The binder covers a surface of a plant autophagy-related protein where an exposed strand runs between two hydrophobic pockets, rimmed by helices bearing lysines and arginines.

Target sequence: MSRRQSSYKQQHDFEKRKAESQRIKEKYPGRVPVIVEKAERSDVPNIDKKKYLVPGEITLGQFVYVIRKRINLSAEKAIFMFVDNVLPSTGAMMSQLYDDKKDEDGFLYFLYSGENTFGSQNMQ

Starting binder sequence: MSDDIEKARRILEERGASEEAVEEAVELLRNVALEPDIPPEDREWVGFSAEDLAEAFVDEYRRRRQ

Predicted starting complex, target first:
């Protein structure tokens, strides 16, 4: 599916993304570079910033809390953070997720959605 | 301890976290690189403050206690 919307990978070619992740890792050695974007067709609010300097010692659950706050999501609404279309454990350490799941460009990419099923079909 | 860690401790205590939870969170915060001053060339990056992390811990703690 072709999209006109600018994802981080569409906005920056691979070499620029790789150079930026390397620069940031060197400059902030306790942090991991993370990209957060909204999943297509999700009705949750958009996020204002895509690039996150995430302390490696926090859990995914703690990171998700901060994302909820930034998109002003109501406390009763769910949010799901996907890496490679999989929901990681909320107890996972962000440094471990980074080491296991980072892209070849050196960023860890999350898509967030209000649904825990990641599909391309028409939703009812 | 920095002013940021003292603020985080106060937030945890005001939110009713147990002394054990507060001690765990404060130890975490001491070992985490707290949000540095972000220079202009990096302003498009989002950092994490002690306040953000304290609030996240309280939320996670409450969810575990249900």
């Amino acid at each position: 599916m072709s999209r006109r919307q600018s994802s981080y990978k569409q906005q920056h070619d691979f070499e620029k993304r790789k150079a930026e992740s390397q620069r940031i890792k060197e400059k902030y050695p306790g942090r991991v570079p993370v990209i957060v974007e909204k999943a297509e067709r999700s009705d949750v609010p958009n996020i204002d910033k895509k690039k996150y300097l995430v302390p490696g010692e926090i859990t995914l659950g703690q990171f998700v809390y901060v994302i909820r706050k930034r998109i002003n999501l109501s406390a009763e609404k769910a949010i799901f953070m996907f890496v490679d279309n999989v929901l990681p454990s909320t107890g996972a350490m962000m440094s471990q997720l980074y080491d296991d799941k980072k892209d070849e460009d050196g960023f860890l990419y999350f898509l967030y959605s209000g649904e825990n099923t990641f599909g391309s079909q028409n939703m009812q | 301890m920095s002013d940021d860690i003292e603020k985080a401790r106060r937030i945890l205590e005001e939110r009713g976290a147990s002394e054990e939870a507060v001690e765990e969170a404060v130890e975490l915060l001491r070992n985490v690189a707290l949000e540095p001053d972000i220079p202009p060339e990096d302003r498009e990056w989002v950092g994490f403050s002690a306040e953000d992390l304290a609030e996240a811990f309280v939320d996670e703690y409450r969810r575990r206690r249900q």

The 66-residue minibinder lays a long loop across this surface. Its Val46 pairs with the target strand, Trp45 and Phe48 occupy the pockets on either side, and its third helix rests against target Gln62, Tyr65 and Lys69. All structures and effects here come from computational prediction, not measurement. Each trial makes binder mutations in the reference, the best design so far.

Trial 1, W45F+V46S+F48I, leaves predicted affinity about the same. Binder Phe45 loses tryptophan's hydrogen bond to target Glu20, Ser46 keeps the strand pairing, and Ile48 still meets target Val54, Phe63 and Val66 but gives up Tyr52, Leu53 and Pro55. The smaller side chains seem tolerated together, but the starting design remains the reference.

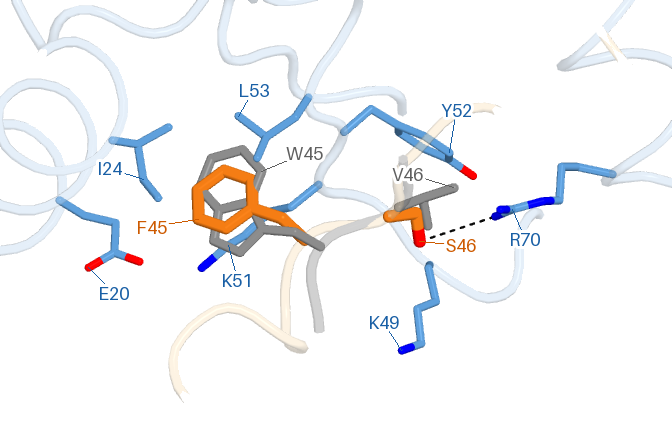
W45F and V46S near target Glu20, Ile24, Tyr52 and Arg70, with old side chains gray, new ones orange and target residues blue. The close-ups each come from a single predicted structure, whose polar contacts are dashed; some don't hold up in repeat predictions, and the text doesn't count them.

Trial 2, A33P+V46S, is expected to make little difference to affinity. Binder Pro33 trades a backbone hydrogen bond to target Arg31 for contact with Gly30, Arg31 and Pro55. Binder Ser46 still pairs with target Lys51 and Leu53 through the backbone, which may explain why valine is dispensable. Neither mutation is kept.

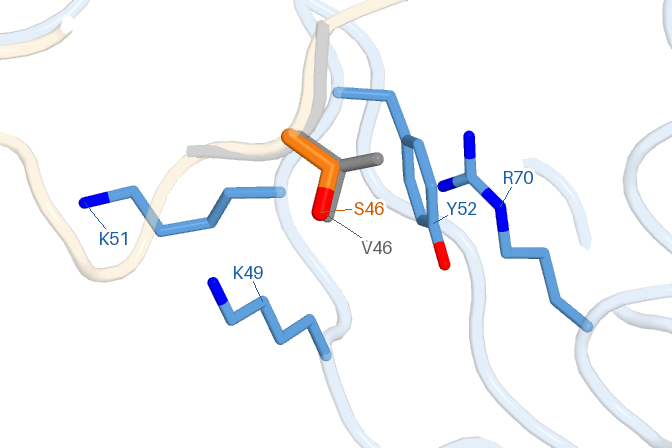
V46S beside target Lys49, Lys51, Tyr52 and Arg70.

In trial 3, V46M+F48Y, predicted affinity decreases sharply. The binder cannot be placed reliably, so its new contacts are unknown. Tyrosine may force a hydroxyl into the nonpolar pocket at target Phe63 and Val66, or methionine may crowd the strand at Tyr52.

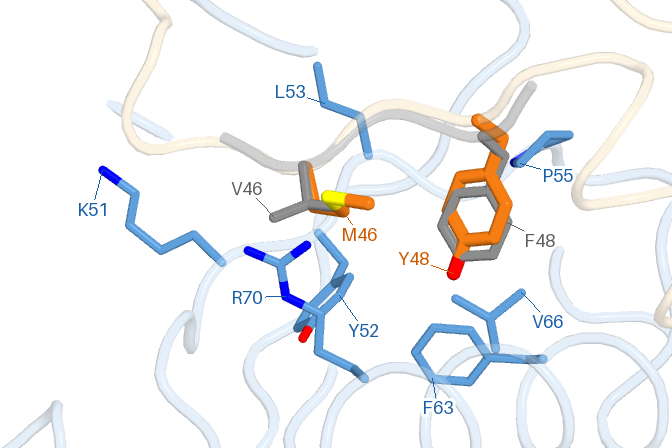
F48Y and V46M with target Tyr52, Phe63, Val66 and Arg70.

Trial 4, P39K, is expected to enhance affinity. Proline only grazes target Lys27 and Tyr28, whereas lysine lies against the former and hydrogen-bonds to the latter through its backbone. Binder Ile38 and Asp42 also gain contact with target Leu53 and Ile24, respectively. Removing the rigid ring plausibly lets the loop settle closer. This design becomes the reference.

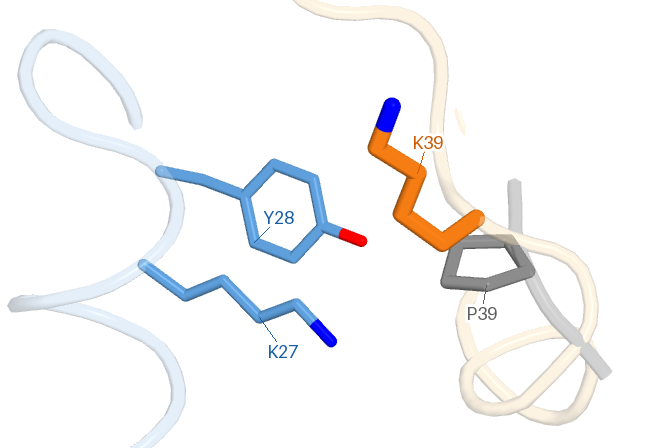
P39K beside target Lys27 and Tyr28.

With A33P+W45F in trial 5, predicted affinity increases. Binder Pro33 rests on target Arg31 and Pro55 in place of a backbone hydrogen bond. Binder Phe45 stays among target Ile24, Leu53 and Phe107, suggesting that tryptophan's bond to Glu20 is unnecessary. Both mutations are carried forward, although neither is tested alone and each appears earlier in a neutral combination.

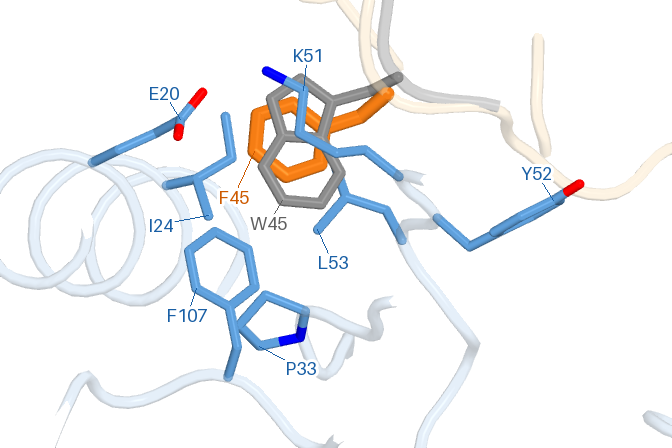
W45F among target Glu20, Ile24, Leu53 and Phe107.

Trial 6, D37I+I38Y, is expected to give a weaker binder. Binder Ile38 sits against target Tyr28, Arg31 and Leu53; tyrosine merely brushes Tyr28, leaving Leu53 to the new isoleucine. Binder Leu34 and Lys39 lose their backbone hydrogen bonds to the target, and new bonds from binder Glu35 to target Arg31 apparently do not compensate.

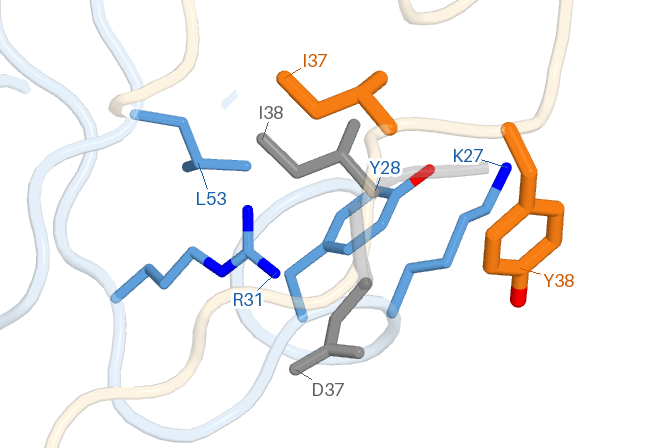
I38Y and D37I near target Tyr28, Arg31 and Leu53, with the old binder laid onto the new pose.

Trial 7, E6A+V32Q+E60S, is expected to reduce affinity. Binder position 6 makes no lasting contact, and Gln32 reaches target Glu57 instead of Pro55. Binder Ser60 keeps a hydrogen bond to target Gln62 but loses the packing there and the bond to Thr59, so its shorter reach may contribute.

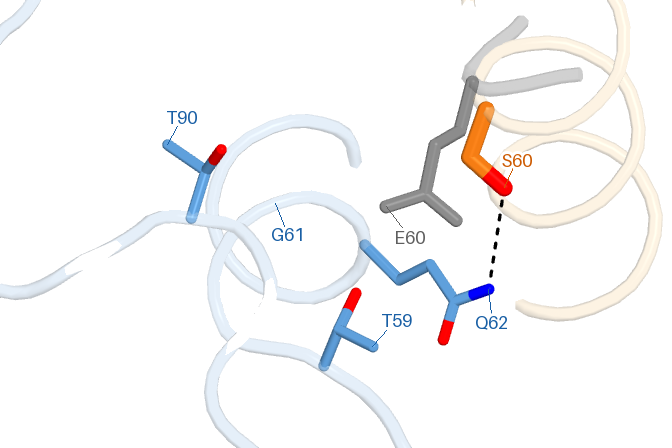
E60S near target Thr59, Gly61, Gln62 and Thr90.

In trial 8, V32Q+F48L, predicted affinity decreases. Binder Gln32 touches target Pro55 as valine does, while Leu48 loses the ring's contacts with target Tyr52, Leu53 and Val54. An underfilled pocket is possible, but the isoleucine tolerated in trial 1 suggests that shape or accompanying mutations matter too.

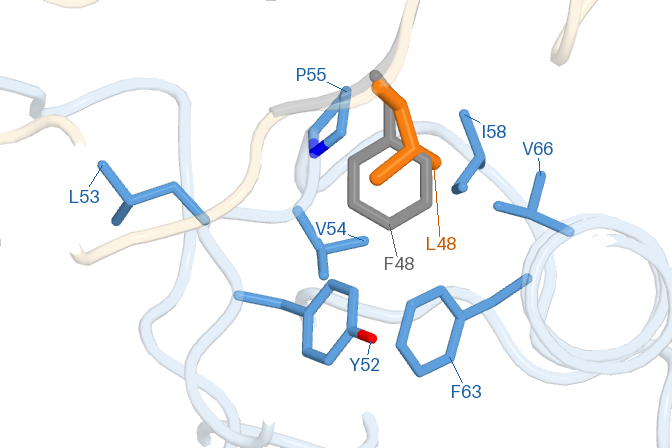
F48L among target Tyr52, Leu53, Val54, Phe63 and Val66.

Trial 9, V32Y+D42K+E44W, is expected to yield a much weaker binder. No dependable pose emerges. In the reference, binder Asp42 forms salt bridges with target Arg23 and Lys27, as binder Glu44 does with target Lys51. Reversing one charge and removing the other probably suits this basic rim poorly, though tyrosine's bulk near target Pro55 could also matter.

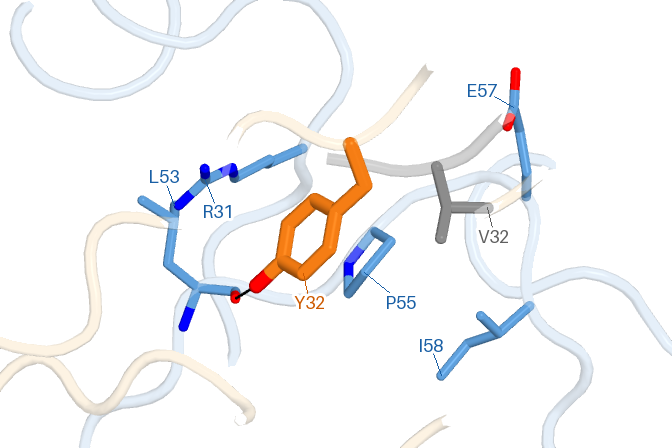
V32Y with target Arg31, Pro55, Glu57 and Ile58.

For L34I+E60L, trial 10, predicted affinity decreases greatly. Neither new residue holds on to the target: position 34 loses its backbone hydrogen bond to target Arg31, and position 60 its bonds to target Thr59 and Gln62. Leucine's side chain cannot hydrogen-bond, and isoleucine's branching near the backbone may distort the loop.

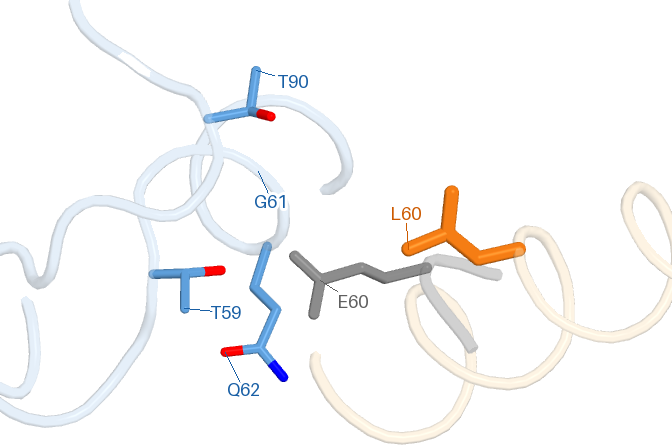
E60L near target Thr59, Gly61 and Gln62.

Trial 11, L53E+E60N, is expected to reduce affinity substantially. The binder shifts, with position 53 leaving target Ile58 for a salt bridge to Arg70, and position 60 leaving target Thr59 and Gln62 for the backbone of Lys69. A charge at a hydrophobic contact may help push the third helix out of place.

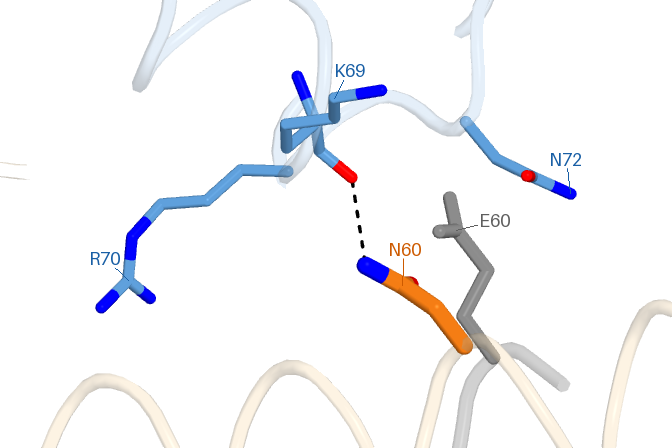
E60N near target Lys69, Arg70 and Asn72, with the old binder laid onto the new pose.

With E41G+L53V+E55K in trial 12, predicted affinity decreases steeply. The modelled complex is too uncertain to read. The mutations remove the acids that pair with target Lys27 and Lys69, put a like charge near the latter, and shorten the side chain facing target Ile58; any of these could contribute.

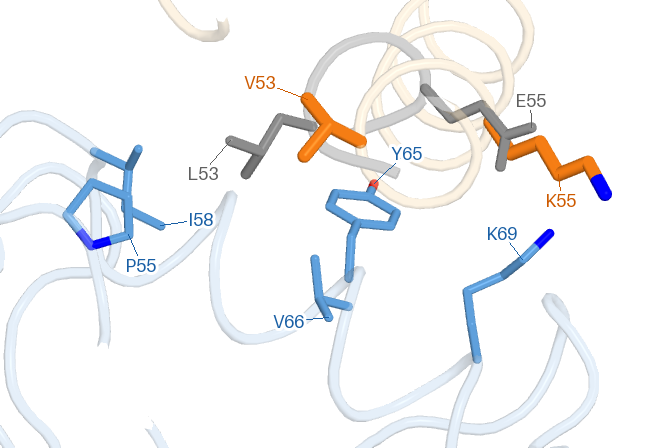
E55K and L53V with target Ile58, Tyr65 and Lys69.

Trial 13, R15E+V46S+F48L, is expected to produce a weaker binder. Binder position 15 stays clear of the interface, Ser46 keeps the strand pairing but loses contact with target Lys49 and Arg70, and Leu48 retains only target Phe63 and Val66. Since the serine is tolerated in earlier combinations, leucine is the likelier cause, though it is not isolated.

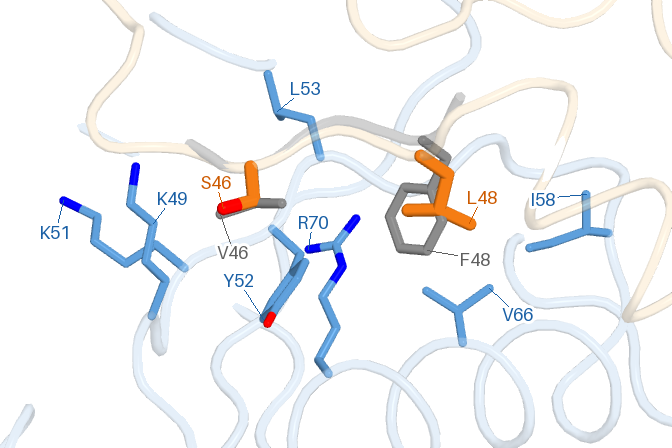
F48L and V46S with target Lys49, Tyr52, Val66 and Arg70.

Trial 14, L34Q+F57L, brings a large decrease in predicted affinity. Binder Gln34 loses the backbone hydrogen bond to target Arg31. Position 57 hardly meets target Gln62 before or after, yet binder Glu60 loses its packing there and its bond to target Thr59. The replaced side chains may support the binder's own shape, which target contacts cannot show.

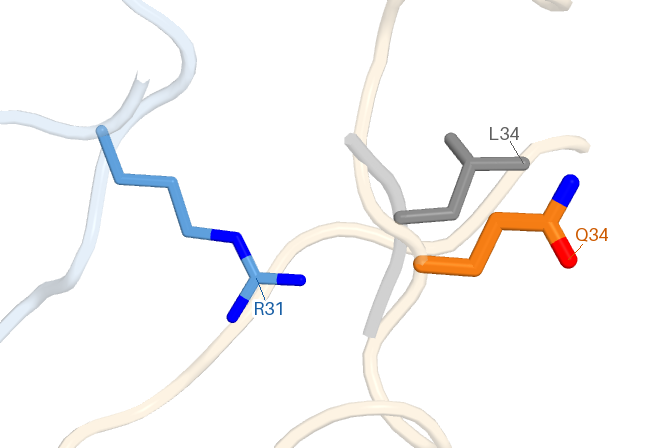
L34Q beside target Arg31.

Trial 15, L34F+F45R, is expected to reduce affinity severely. The prediction finds no convincing placement. Arginine would bring a charge into the hydrophobic pocket at target Ile24, Leu53 and Phe107, close to Lys51. However, the other replacements of binder Leu34 also accompany large losses, so the cause may be shared.

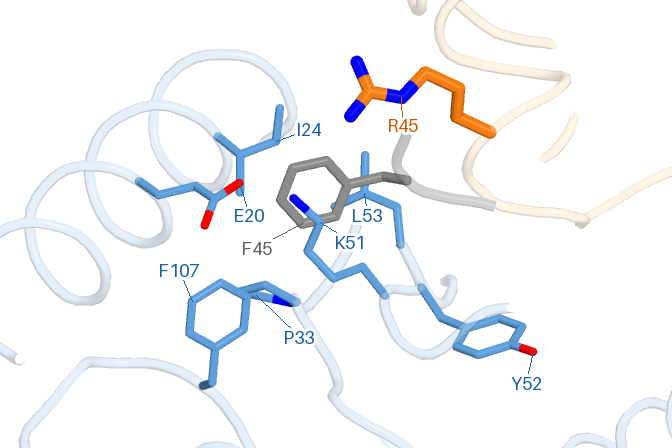
F45R among target Ile24, Lys51, Leu53 and Phe107, with the variant laid onto the earlier design's pose.

In trial 16, P33G+F48L+E60T, predicted affinity decreases. Glycine gives up proline's contacts with target Arg31 and Pro55, and leucine again falls short of target Tyr52, Leu53 and Val54. Threonine touches target Gly61 and Gln62 without glutamate's hydrogen bonds. Each site loses something, so none can be singled out.

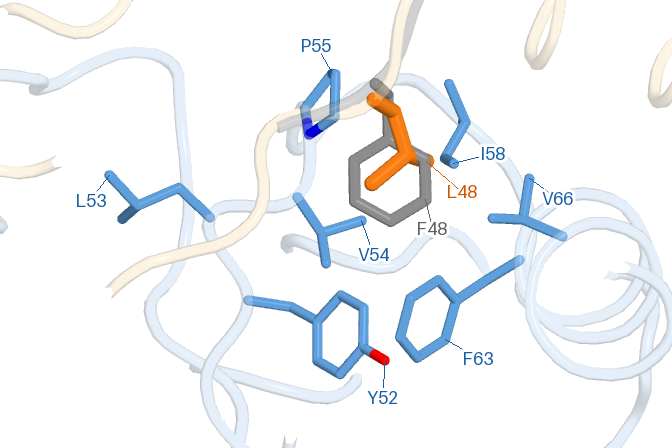
F48L with target Tyr52, Pro55, Phe63 and Val66.

Trial 17, D37A+E41T+V46I, leaves predicted affinity essentially unchanged. Binder Ile46 reproduces valine's contacts, and position 37 remains peripheral. The salt bridges from binder positions 41 and 44 to target Lys27 and Lys51 disappear, suggesting that they are dispensable or offset by gains such as binder Glu35's backbone bond to target Arg31. The reference stands.

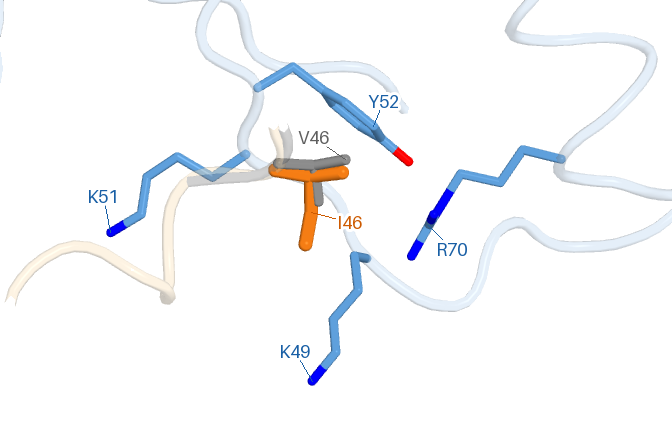
V46I beside target Lys49, Lys51, Tyr52 and Arg70.

Trial 18, M1S+L28F+D52E, is expected to give a stronger binder. Binder Phe28 lies against target Ile58 and Gln62, where leucine scarcely reaches the surface. Binder Glu52 exchanges aspartate's salt bridge to target Lys69 for one to Arg70 and also meets Val66. Position 1 has no persistent contact, so the longer reach of one or both other side chains probably explains the gain. All three mutations are kept.

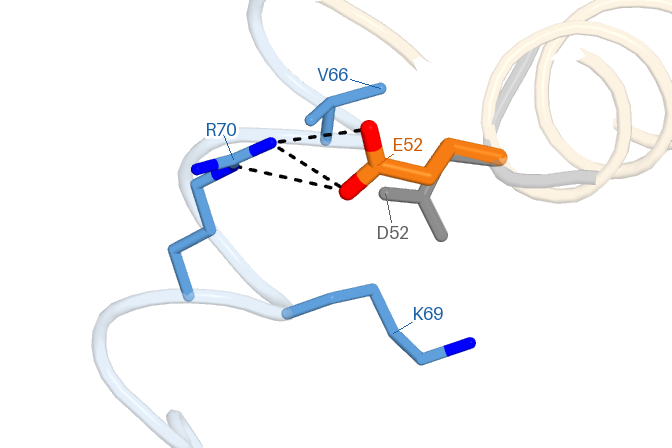
D52E beside target Val66, Lys69 and Arg70.

The best design overall is that of trial 18. It carries M1S+L28F+A33P+P39K+W45F+D52E, has a confidently modelled interface, and is expected to be a much stronger binder than the start.

Final binder sequence: SSDDIEKARRILEERGASEEAVEEAVEFLRNVPLEPDIKPEDREFVGFSAEELAEAFVDEYRRRRQ

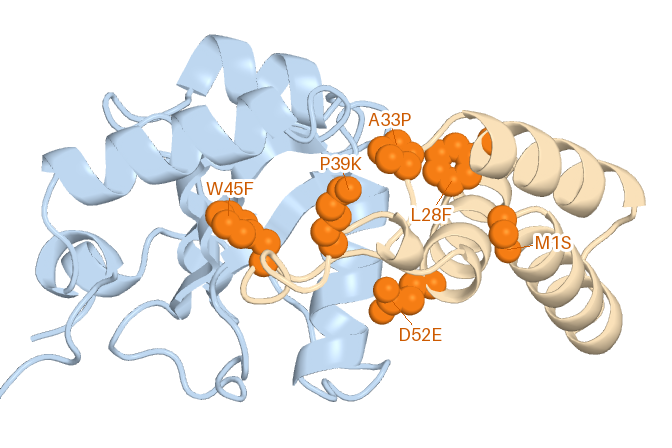
The final complex, with the target pale blue, the binder pale orange and side chains that differ from the start as orange spheres.

The predictions favor a binder that pairs its backbone with target Lys51 and Leu53 and fills both flanking pockets with nonpolar side chains, here phenylalanines at binder positions 45 and 48. Between them, position 46 accepts valine, isoleucine or serine. Around this core they favor binder Leu53 and Phe28 against target Ile58, and a loop with proline at 33, isoleucine at 38 and lysine rather than proline at 39. Acids at binder positions 42, 52 and 55 suit the basic rim, and glutamate at 60 reaches target Thr59 and Gln62.

The changes to avoid, all inferred from combined mutations, are replacing binder Leu34 or Glu60, putting a charge at 45 or 53, using leucine or tyrosine at 48, and placing lysine at 42 or 55, opposite the target's own positive charges.